Scientist: The target is bacterial beta-hydroxyacyl-ACP dehydratase: MRWIWIDKFLEFNSGKSAVALKNVTLAEEHLHDHFPGFPIMPECLMIEAMAQTAGILVGEARNFEEKVILAKIQKCVFHHYVRPGDAITLHAVIESIAPEAAGVSGRILRGQELIAEISLMFSHIDKNLAGKEFPEENFVFTDMFKSLLTGLT

The starting minibinder is: MKLLYRFNIDGFTIEGYDVLNEETGKLDLLIVVRKGKKTIRMLLPADPDSDNPRTYYADIVYAEDDDGEVRPFKLSQLKYFFQ

Structure prediction before any mutation:
């Protein structure tokens, strides 16, 4: 199974910012498991969706020539629950980008309502983190990237 | 410790908990990931200075497994913690 927590990009400003869309549906496996009559999108999956949005933004800014690892959650703030039937947008802005690290500020909106704030730091780490090689799919969303960018056209 | 959510995805069980931090009086977010006999935990401390009780931070995004090994944590990379 591929872990894809964004449906498409709505905007993509190379080297600067991106906006992705996630529609939350009752068909999602994880929404049936723990609160009968009150399914919510867990915070950890909101963080993952932002990490995918921001990671693609940072990766594209470096022409996908370097592997980008999520190194730090600088801050996350959750204001409201997200439920099936919600459409959320994930707004990522590069705050800093340097050879070894990038900082991204992220906001999740439902319409104009601020749902969450998620600031992340990505780093370039050697290919063999702790002596392990990571497969290409961990650092490059090649098929997802092409599909999501095609949706912009 | 209070369960916030539990779900199953791709053979993993993922749980989120409120955990009282006795030093700050705030509720930290604990994320627990299980597959088979292995468990990985990531604690996100609550910001003691924030008025919003759901404000968290982590200086390093790492998960600690049952053996105390610390590794970078992103949910899409879970399979490398369970090999």
């Amino acid at each position: 199974m591929r872990w894809i927590w964004i449906d498409k990009f709505l905007e993509f400003n190379s080297g600067k910012s991106a906006v992705a869309l996630k529609n939350v549906t009752l068909a999602e496996e994880h929404l049936h498991d723990h609160f009968p009559g009150f399914p919510i999108m867990p915070e950890c999956l909101m963080i993952e969706a932002m990490a995918q949005t921001a990671g693609i933004l940072v990766g594209e800014a470096r022409n996908f020539e370097e592997k980008v690892i999520l190194a730090k959650i600088q801050k996350c703030v959750f204001h409201h629950y997200v439920r099936p039937g919600d459409a959320i947008t994930l707004h990522a802005v590069i705050e800093s980008i340097a050879p070894e690290a990038a900082g991204v500020s992220g906001r999740i909106l439902r319409g104009q309502e601020l749902i969450a704030e998620i600031s992340l730091m990505f780093s370039h780490i050697d290919k063999n983190l702790a002596g392990k090689e990571f497969p290409e799919e961990n650092f490059v969303f090649t098929d997802m990237f092409k599909s999501l960018l095609t949706g912009l056209t | 410790m209070k369960l916030l959510y539990r779900f199953n995805i791709d053979g993993f069980t993922i749980e989120g908990y409120d955990v009282l931090n006795e030093e700050t009086g705030k509720l930290d977010l604990l994320i627990v990931v299980r597959k088979g006999k292995k468990t990985i935990r990531m604690l996100l401390p609550a910001d003691p200075d924030s008025d919003n009780p759901r404000t968290y931070y982590a200086d390093i995004v790492y998960a600690e497994d049952d053996d105390g090994e610390v590794r970078p944590f992103k949910l899409s990379q879970l399979k490398y913690f369970f090999q």

All structures and outcomes here are model predictions, untested by experiment.

The first trial swaps binder Pro72 to Ile, at a loop position with no lasting target contact. What happens?

Colleague: Predicted binding is about the same. Ile finds no steady partner either, and the starting design remains the baseline.

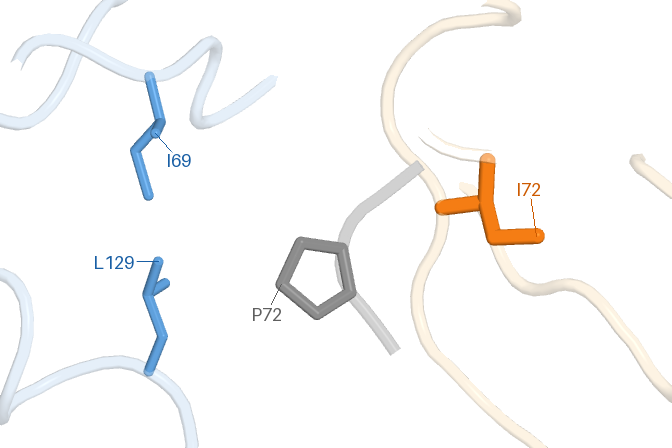
Pro72 to Ile, with the old side chain gray, the new one orange, and target Ile69 and Leu129 blue. The close-ups each come from a single predicted structure, whose polar contacts are dashed; only those that persist from model to model count as bonds in the text.

Scientist: What about Arg54 to Gly? This loop arginine forms a salt bridge with target Glu43, and both packs and pairs backbones with target Phe78.

Colleague: It is expected to hurt, and the binder can't be placed reliably. Losing the charge pair and loosening the backbone may both contribute.

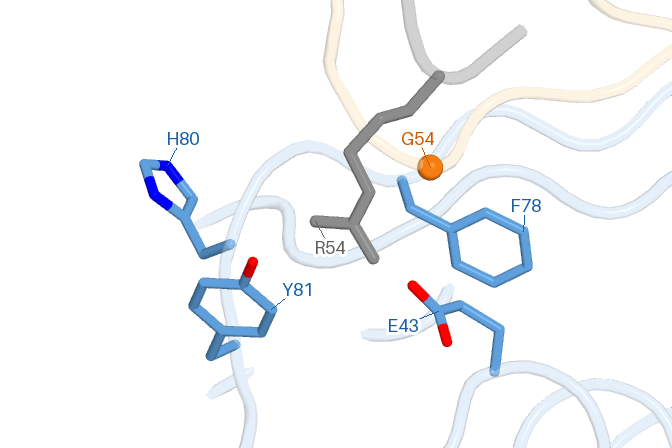
Arg54 to Gly, laid onto the earlier pose, with target Glu43, Phe78, His80 and Tyr81.

Scientist: Binder Ile31, in strand 3, rests against target Cys44. How does Ile31 to Val fare?

Colleague: It is about level by the score. The shorter side chain loses that contact, which appears dispensable.

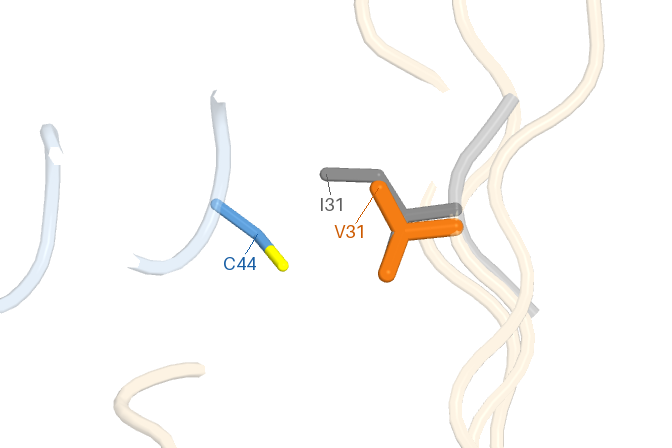
Ile31 to Val beside target Cys44.

Scientist: And Ile60 to Val, in a loop that only grazes target Ala71 and Lys72 at this position?

Colleague: Little change is expected. Val makes no steady contact, but there was probably little to lose.

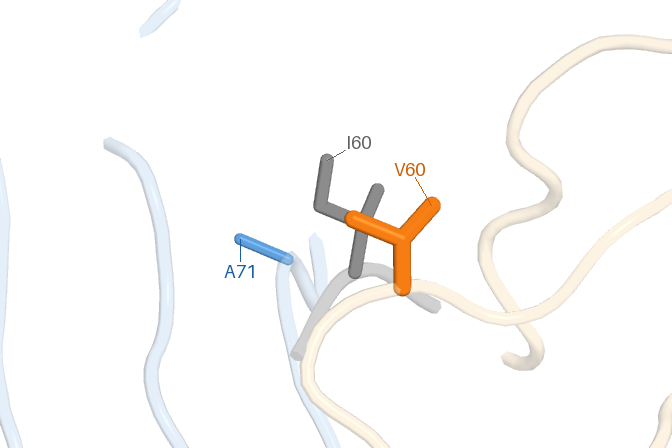
Ile60 to Val near target Ala71.

Scientist: The next trial pairs Leu44 to Ile with Ala58 to Glu. The leucine, in strand 4, brushes target Ile47 and Ile73, while the loop alanine pairs backbones with Ile73.

Colleague: The design is predicted to bind far worse, with no reliable placement. A charge beside hydrophobic target residues or altered branching in the strand could be responsible; the trial doesn't separate them.

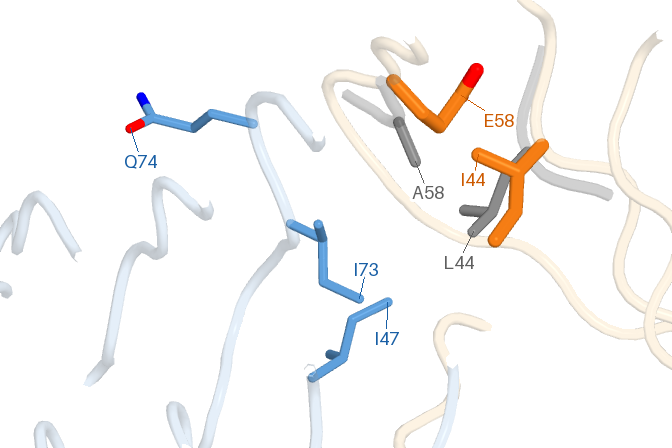
Ala58 to Glu and Leu44 to Ile, with target Ile47, Ile73 and Gln74.

Scientist: What does Ile14 to Phe do? That isoleucine, in strand 2, just reaches target Cys44.

Colleague: It leaves predicted binding much as it was. Phe meets target Trp3, but binder Leu75 and Ser76 lose hydrogen bonds to target Glu48, perhaps offsetting the gain.

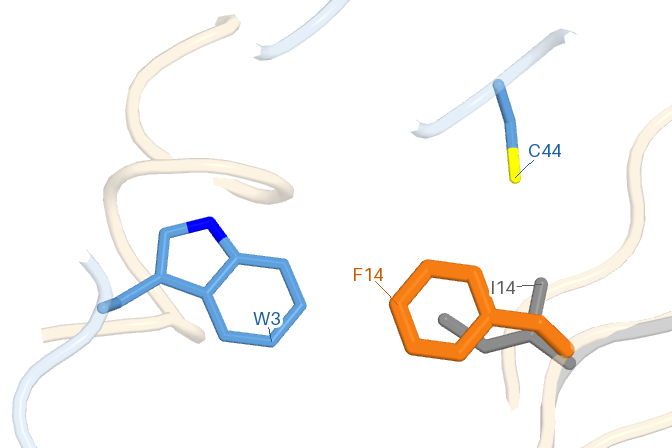
Ile14 to Phe with target Trp3 and Cys44.

Scientist: In strand 1, binder Ile9 lies against target Met1, Trp3 and Trp5. What about Ile9 to Ala?

Colleague: It is expected neither to help nor to hurt. Of those target residues, Ala keeps only Trp3, suggesting that the wider packing isn't essential.

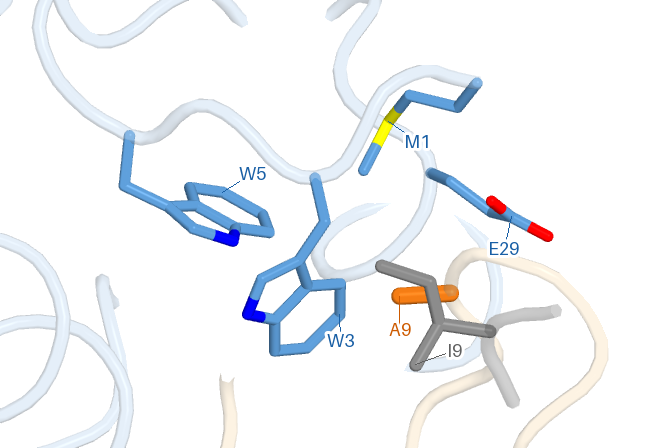
Ile9 to Ala with target Met1, Trp3, Trp5 and Glu29.

Scientist: Then comes Lys74 to Phe, where the loop lysine leans on target Glu48.

Colleague: This is predicted to bind far better and becomes the baseline. Phe keeps the contact with target Glu48 and adds Ile47 and Leu70. An aromatic ring probably suits that hydrophobic patch better than a flexible, charged side chain that is costly to bury.

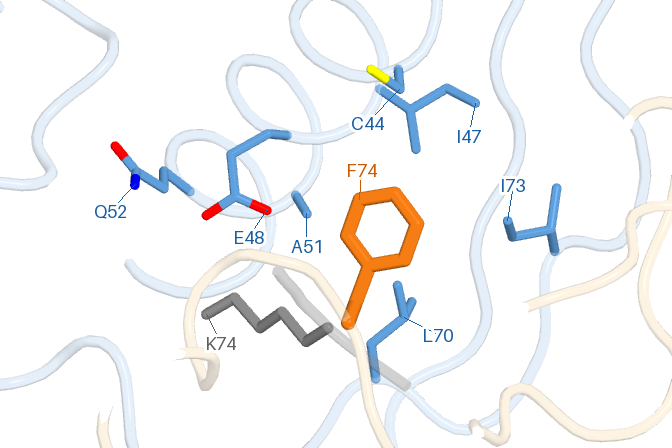
Lys74 to Phe among target residues including Ile47, Glu48 and Leu70.

Scientist: How about Arg71 to Phe, in strand 6, where the arginine has no steady target partner?

Colleague: That swap is superior by the score and is carried forward. The ring lies against target Lys132, and binder Phe74 gains target Phe122 and Phe141. Phe can plausibly use the lysine's hydrocarbon stem without the repulsion an arginine would bring.

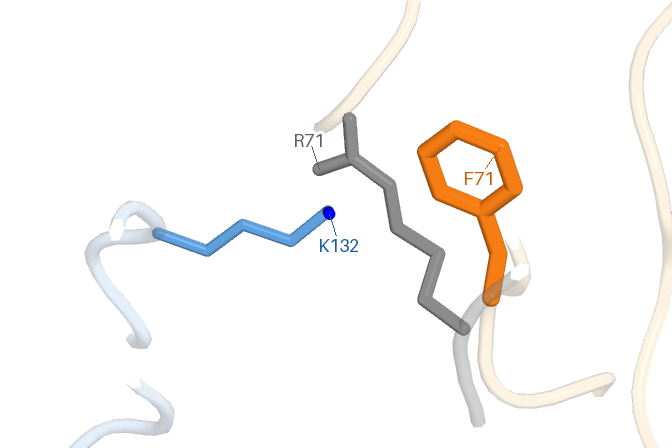
Arg71 to Phe beside target Lys132.

Scientist: In the baseline's helix, Ser76 touches target Trp3 and hydrogen-bonds to target Glu48 through both backbone and side chain. What follows from Ser76 to Ala?

Colleague: The design is predicted to bind worse. Ala keeps only the backbone bond, and binder Phe74 and Gln77 each lose a contact. The hydroxyl may help seat this region, though its bond disappears in some earlier trials without a penalty.

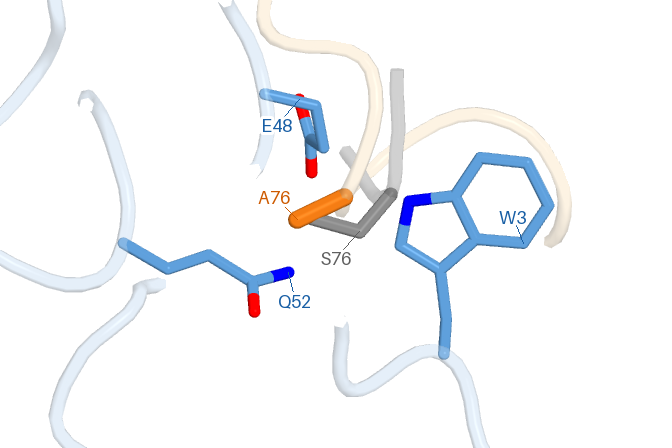
Ser76 to Ala with target Trp3, Glu48 and Gln52.

Scientist: Next are Leu3 to Ala and Thr55 to Val together. The leucine, in strand 1, touches target Phe35, and the loop threonine touches target Lys75 and Val77.

Colleague: The pair is far inferior by the score. The contacts with target Phe35 and Lys75 go, and binder Tyr5 loses target Pro42. Thinner packing in both areas may explain it, but neither swap can be blamed alone.

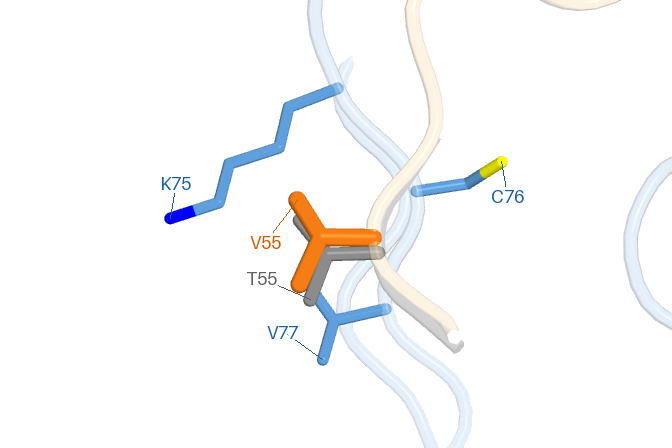
Thr55 to Val with target Lys75, Cys76 and Val77.

Scientist: Binder Glu69, in strand 6, forms a salt bridge with target Lys132. What about Glu69 to Ser?

Colleague: Predicted binding hardly moves, although the bridge is gone. Water may compete well for those charges, leaving the pair worth little.

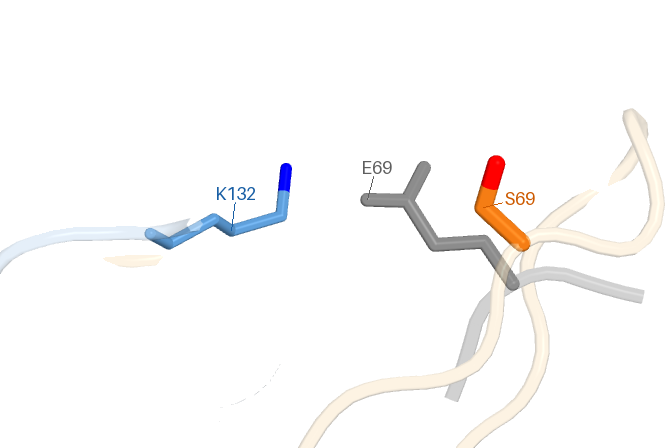
Glu69 to Ser near target Lys132.

Scientist: And Pro72 to Leu? The loop proline now skims target Ile69 and Phe139.

Colleague: It is expected to hurt greatly. Leu reaches target Ile69, but binder Phe74, Gln77 and Phe81 all lose contacts. Proline may position the stretch leading into the helix. Since Ile was tolerated earlier, that role would have to depend on the newer baseline or on the replacement's shape.

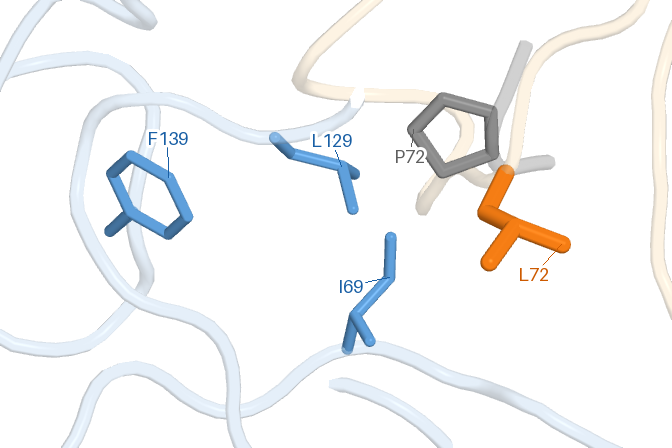
Pro72 to Leu with target Ile69, Leu129 and Phe139.

Scientist: What about two loop swaps, Tyr56 to Phe and Tyr62 to Glu? The first tyrosine pairs backbones with target Cys76 and packs against it and Phe78; the second has no lasting contact.

Colleague: Together they are expected to help, and both enter the baseline. Phe keeps the same contacts, Glu makes none, and binder Asn52 gains a hydrogen bond to the backbone of target Phe78. The hydroxyl at position 56 seems unnecessary, but which swap brings the gain is unclear.

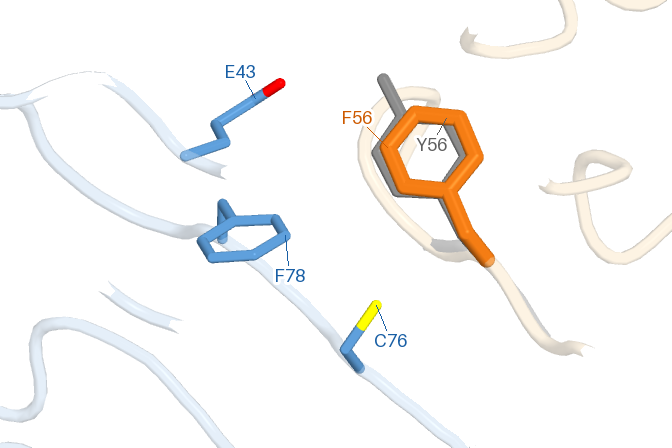
Tyr56 to Phe with target Glu43, Cys76 and Phe78.

Scientist: Another trial combines Gly25 to Lys, in strand 3, with Lys37 to Asn, in a loop. Neither original residue engages the target.

Colleague: It roughly ties with the baseline by the score, probably because both positions stay off the interface.

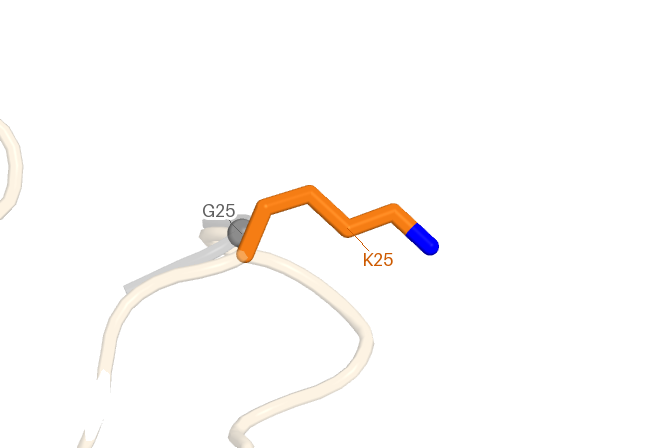
Gly25 to Lys, with no target residue close enough to draw.

Scientist: And Gly25 to Lys with Lys2 to Glu, in strand 1, where there is also no steady contact?

Colleague: No real change is predicted. Neither new residue engages the target, so charge at these positions seems to matter little.

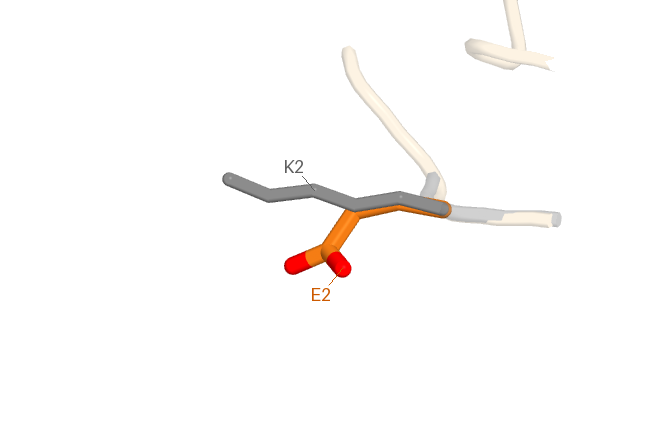
Lys2 to Glu, with no target residue close enough to draw.

Scientist: How do Pro72 to Phe and Lys79 to Leu fare together? The proline now rests on target Ile69, and the helix lysine on target Trp3.

Colleague: They are inferior by the score. Leu keeps target Trp3, Phe trades target Ile69 for Leu129, and binder Lys38 comes near the like-charged target Lys132. Losing proline may again disturb the loop, though this trial doesn't isolate it.

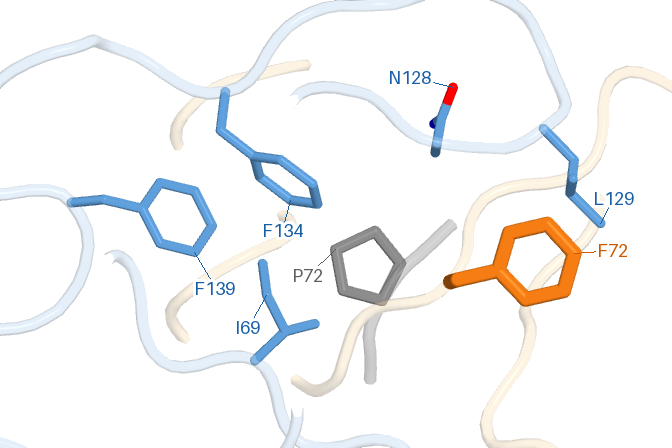
Pro72 to Phe with target residues including Ile69, Leu129 and Phe139.

Scientist: What about Ala58 to Pro? This loop alanine packs against target Ile73 and shares a backbone hydrogen bond with it.

Colleague: The variant is predicted to bind far worse. The packing survives but the bond goes, and binder Leu44 and Asn52 lose contacts too. Proline lacks an amide hydrogen and restricts the backbone, which probably disrupts pairing along the target strand.

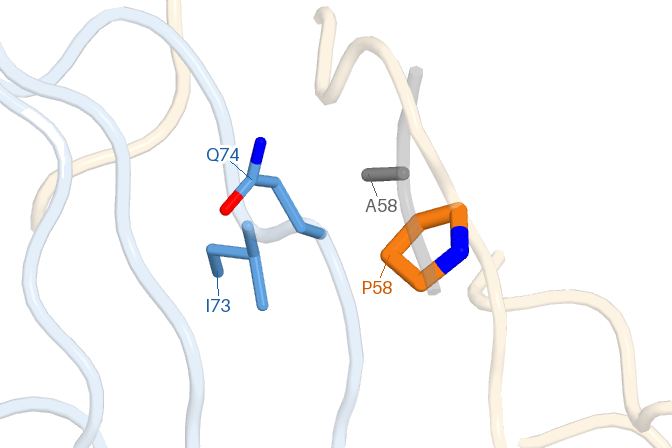
Ala58 to Pro with target Ile73 and Gln74.

Scientist: And Tyr5 to Phe, in strand 1, where the ring sits against target Pro42 and Cys44?

Colleague: It makes little difference by the score. Phe keeps both contacts, suggesting that the ring does the work. The baseline retains Tyr.

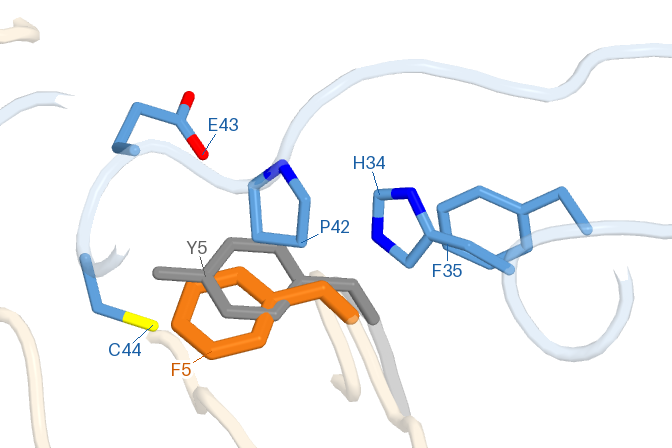
Tyr5 to Phe with target residues including Pro42 and Cys44.

Scientist: Which design comes out best overall?

Colleague: The one carrying Lys74 to Phe, Arg71 to Phe, Tyr56 to Phe and Tyr62 to Glu. It is predicted to bind far better than the start, with a confidently modelled interface. Its sequence is: MKLLYRFNIDGFTIEGYDVLNEETGKLDLLIVVRKGKKTIRMLLPADPDSDNPRTFYADIVEAEDDDGEVFPFFLSQLKYFFQ

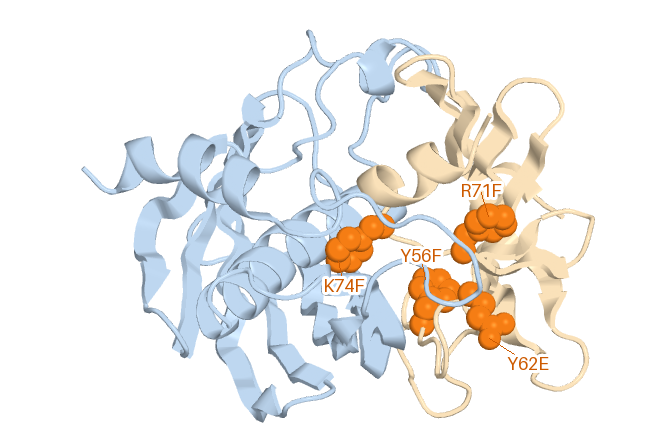
The final complex, with the target pale blue, the binder pale orange and the changed side chains as orange spheres.

Scientist: So what does this target want from a binder?

Colleague: The predictions favor Phe at binder position 74, beside target Leu70, and at 71, against target Lys132. They also favor a loop that pairs backbones with the target's strand: binder Arg54, Phe56, Ala58 and Val61 meet target Phe78, Cys76, Ile73 and Ala71, respectively. Binder Arg54 adds a salt bridge to target Glu43, and binder Ser76 a hydrogen bond to target Glu48. Aromatic rings at binder positions 5 and 7 cover target Pro42 and Cys44, though position 7 is never varied.

In the binder, the predictions argue against Gly at 54, Pro at 58, Ala at 76, and replacing Pro72 once the neighboring phenylalanines are present. They also disfavor Leu3 to Ala with Thr55 to Val, and Leu44 to Ile with Ala58 to Glu, each judged only as a pair. Smaller side chains at 9, 31, 60 and 69 appear tolerated individually, with no expected gain.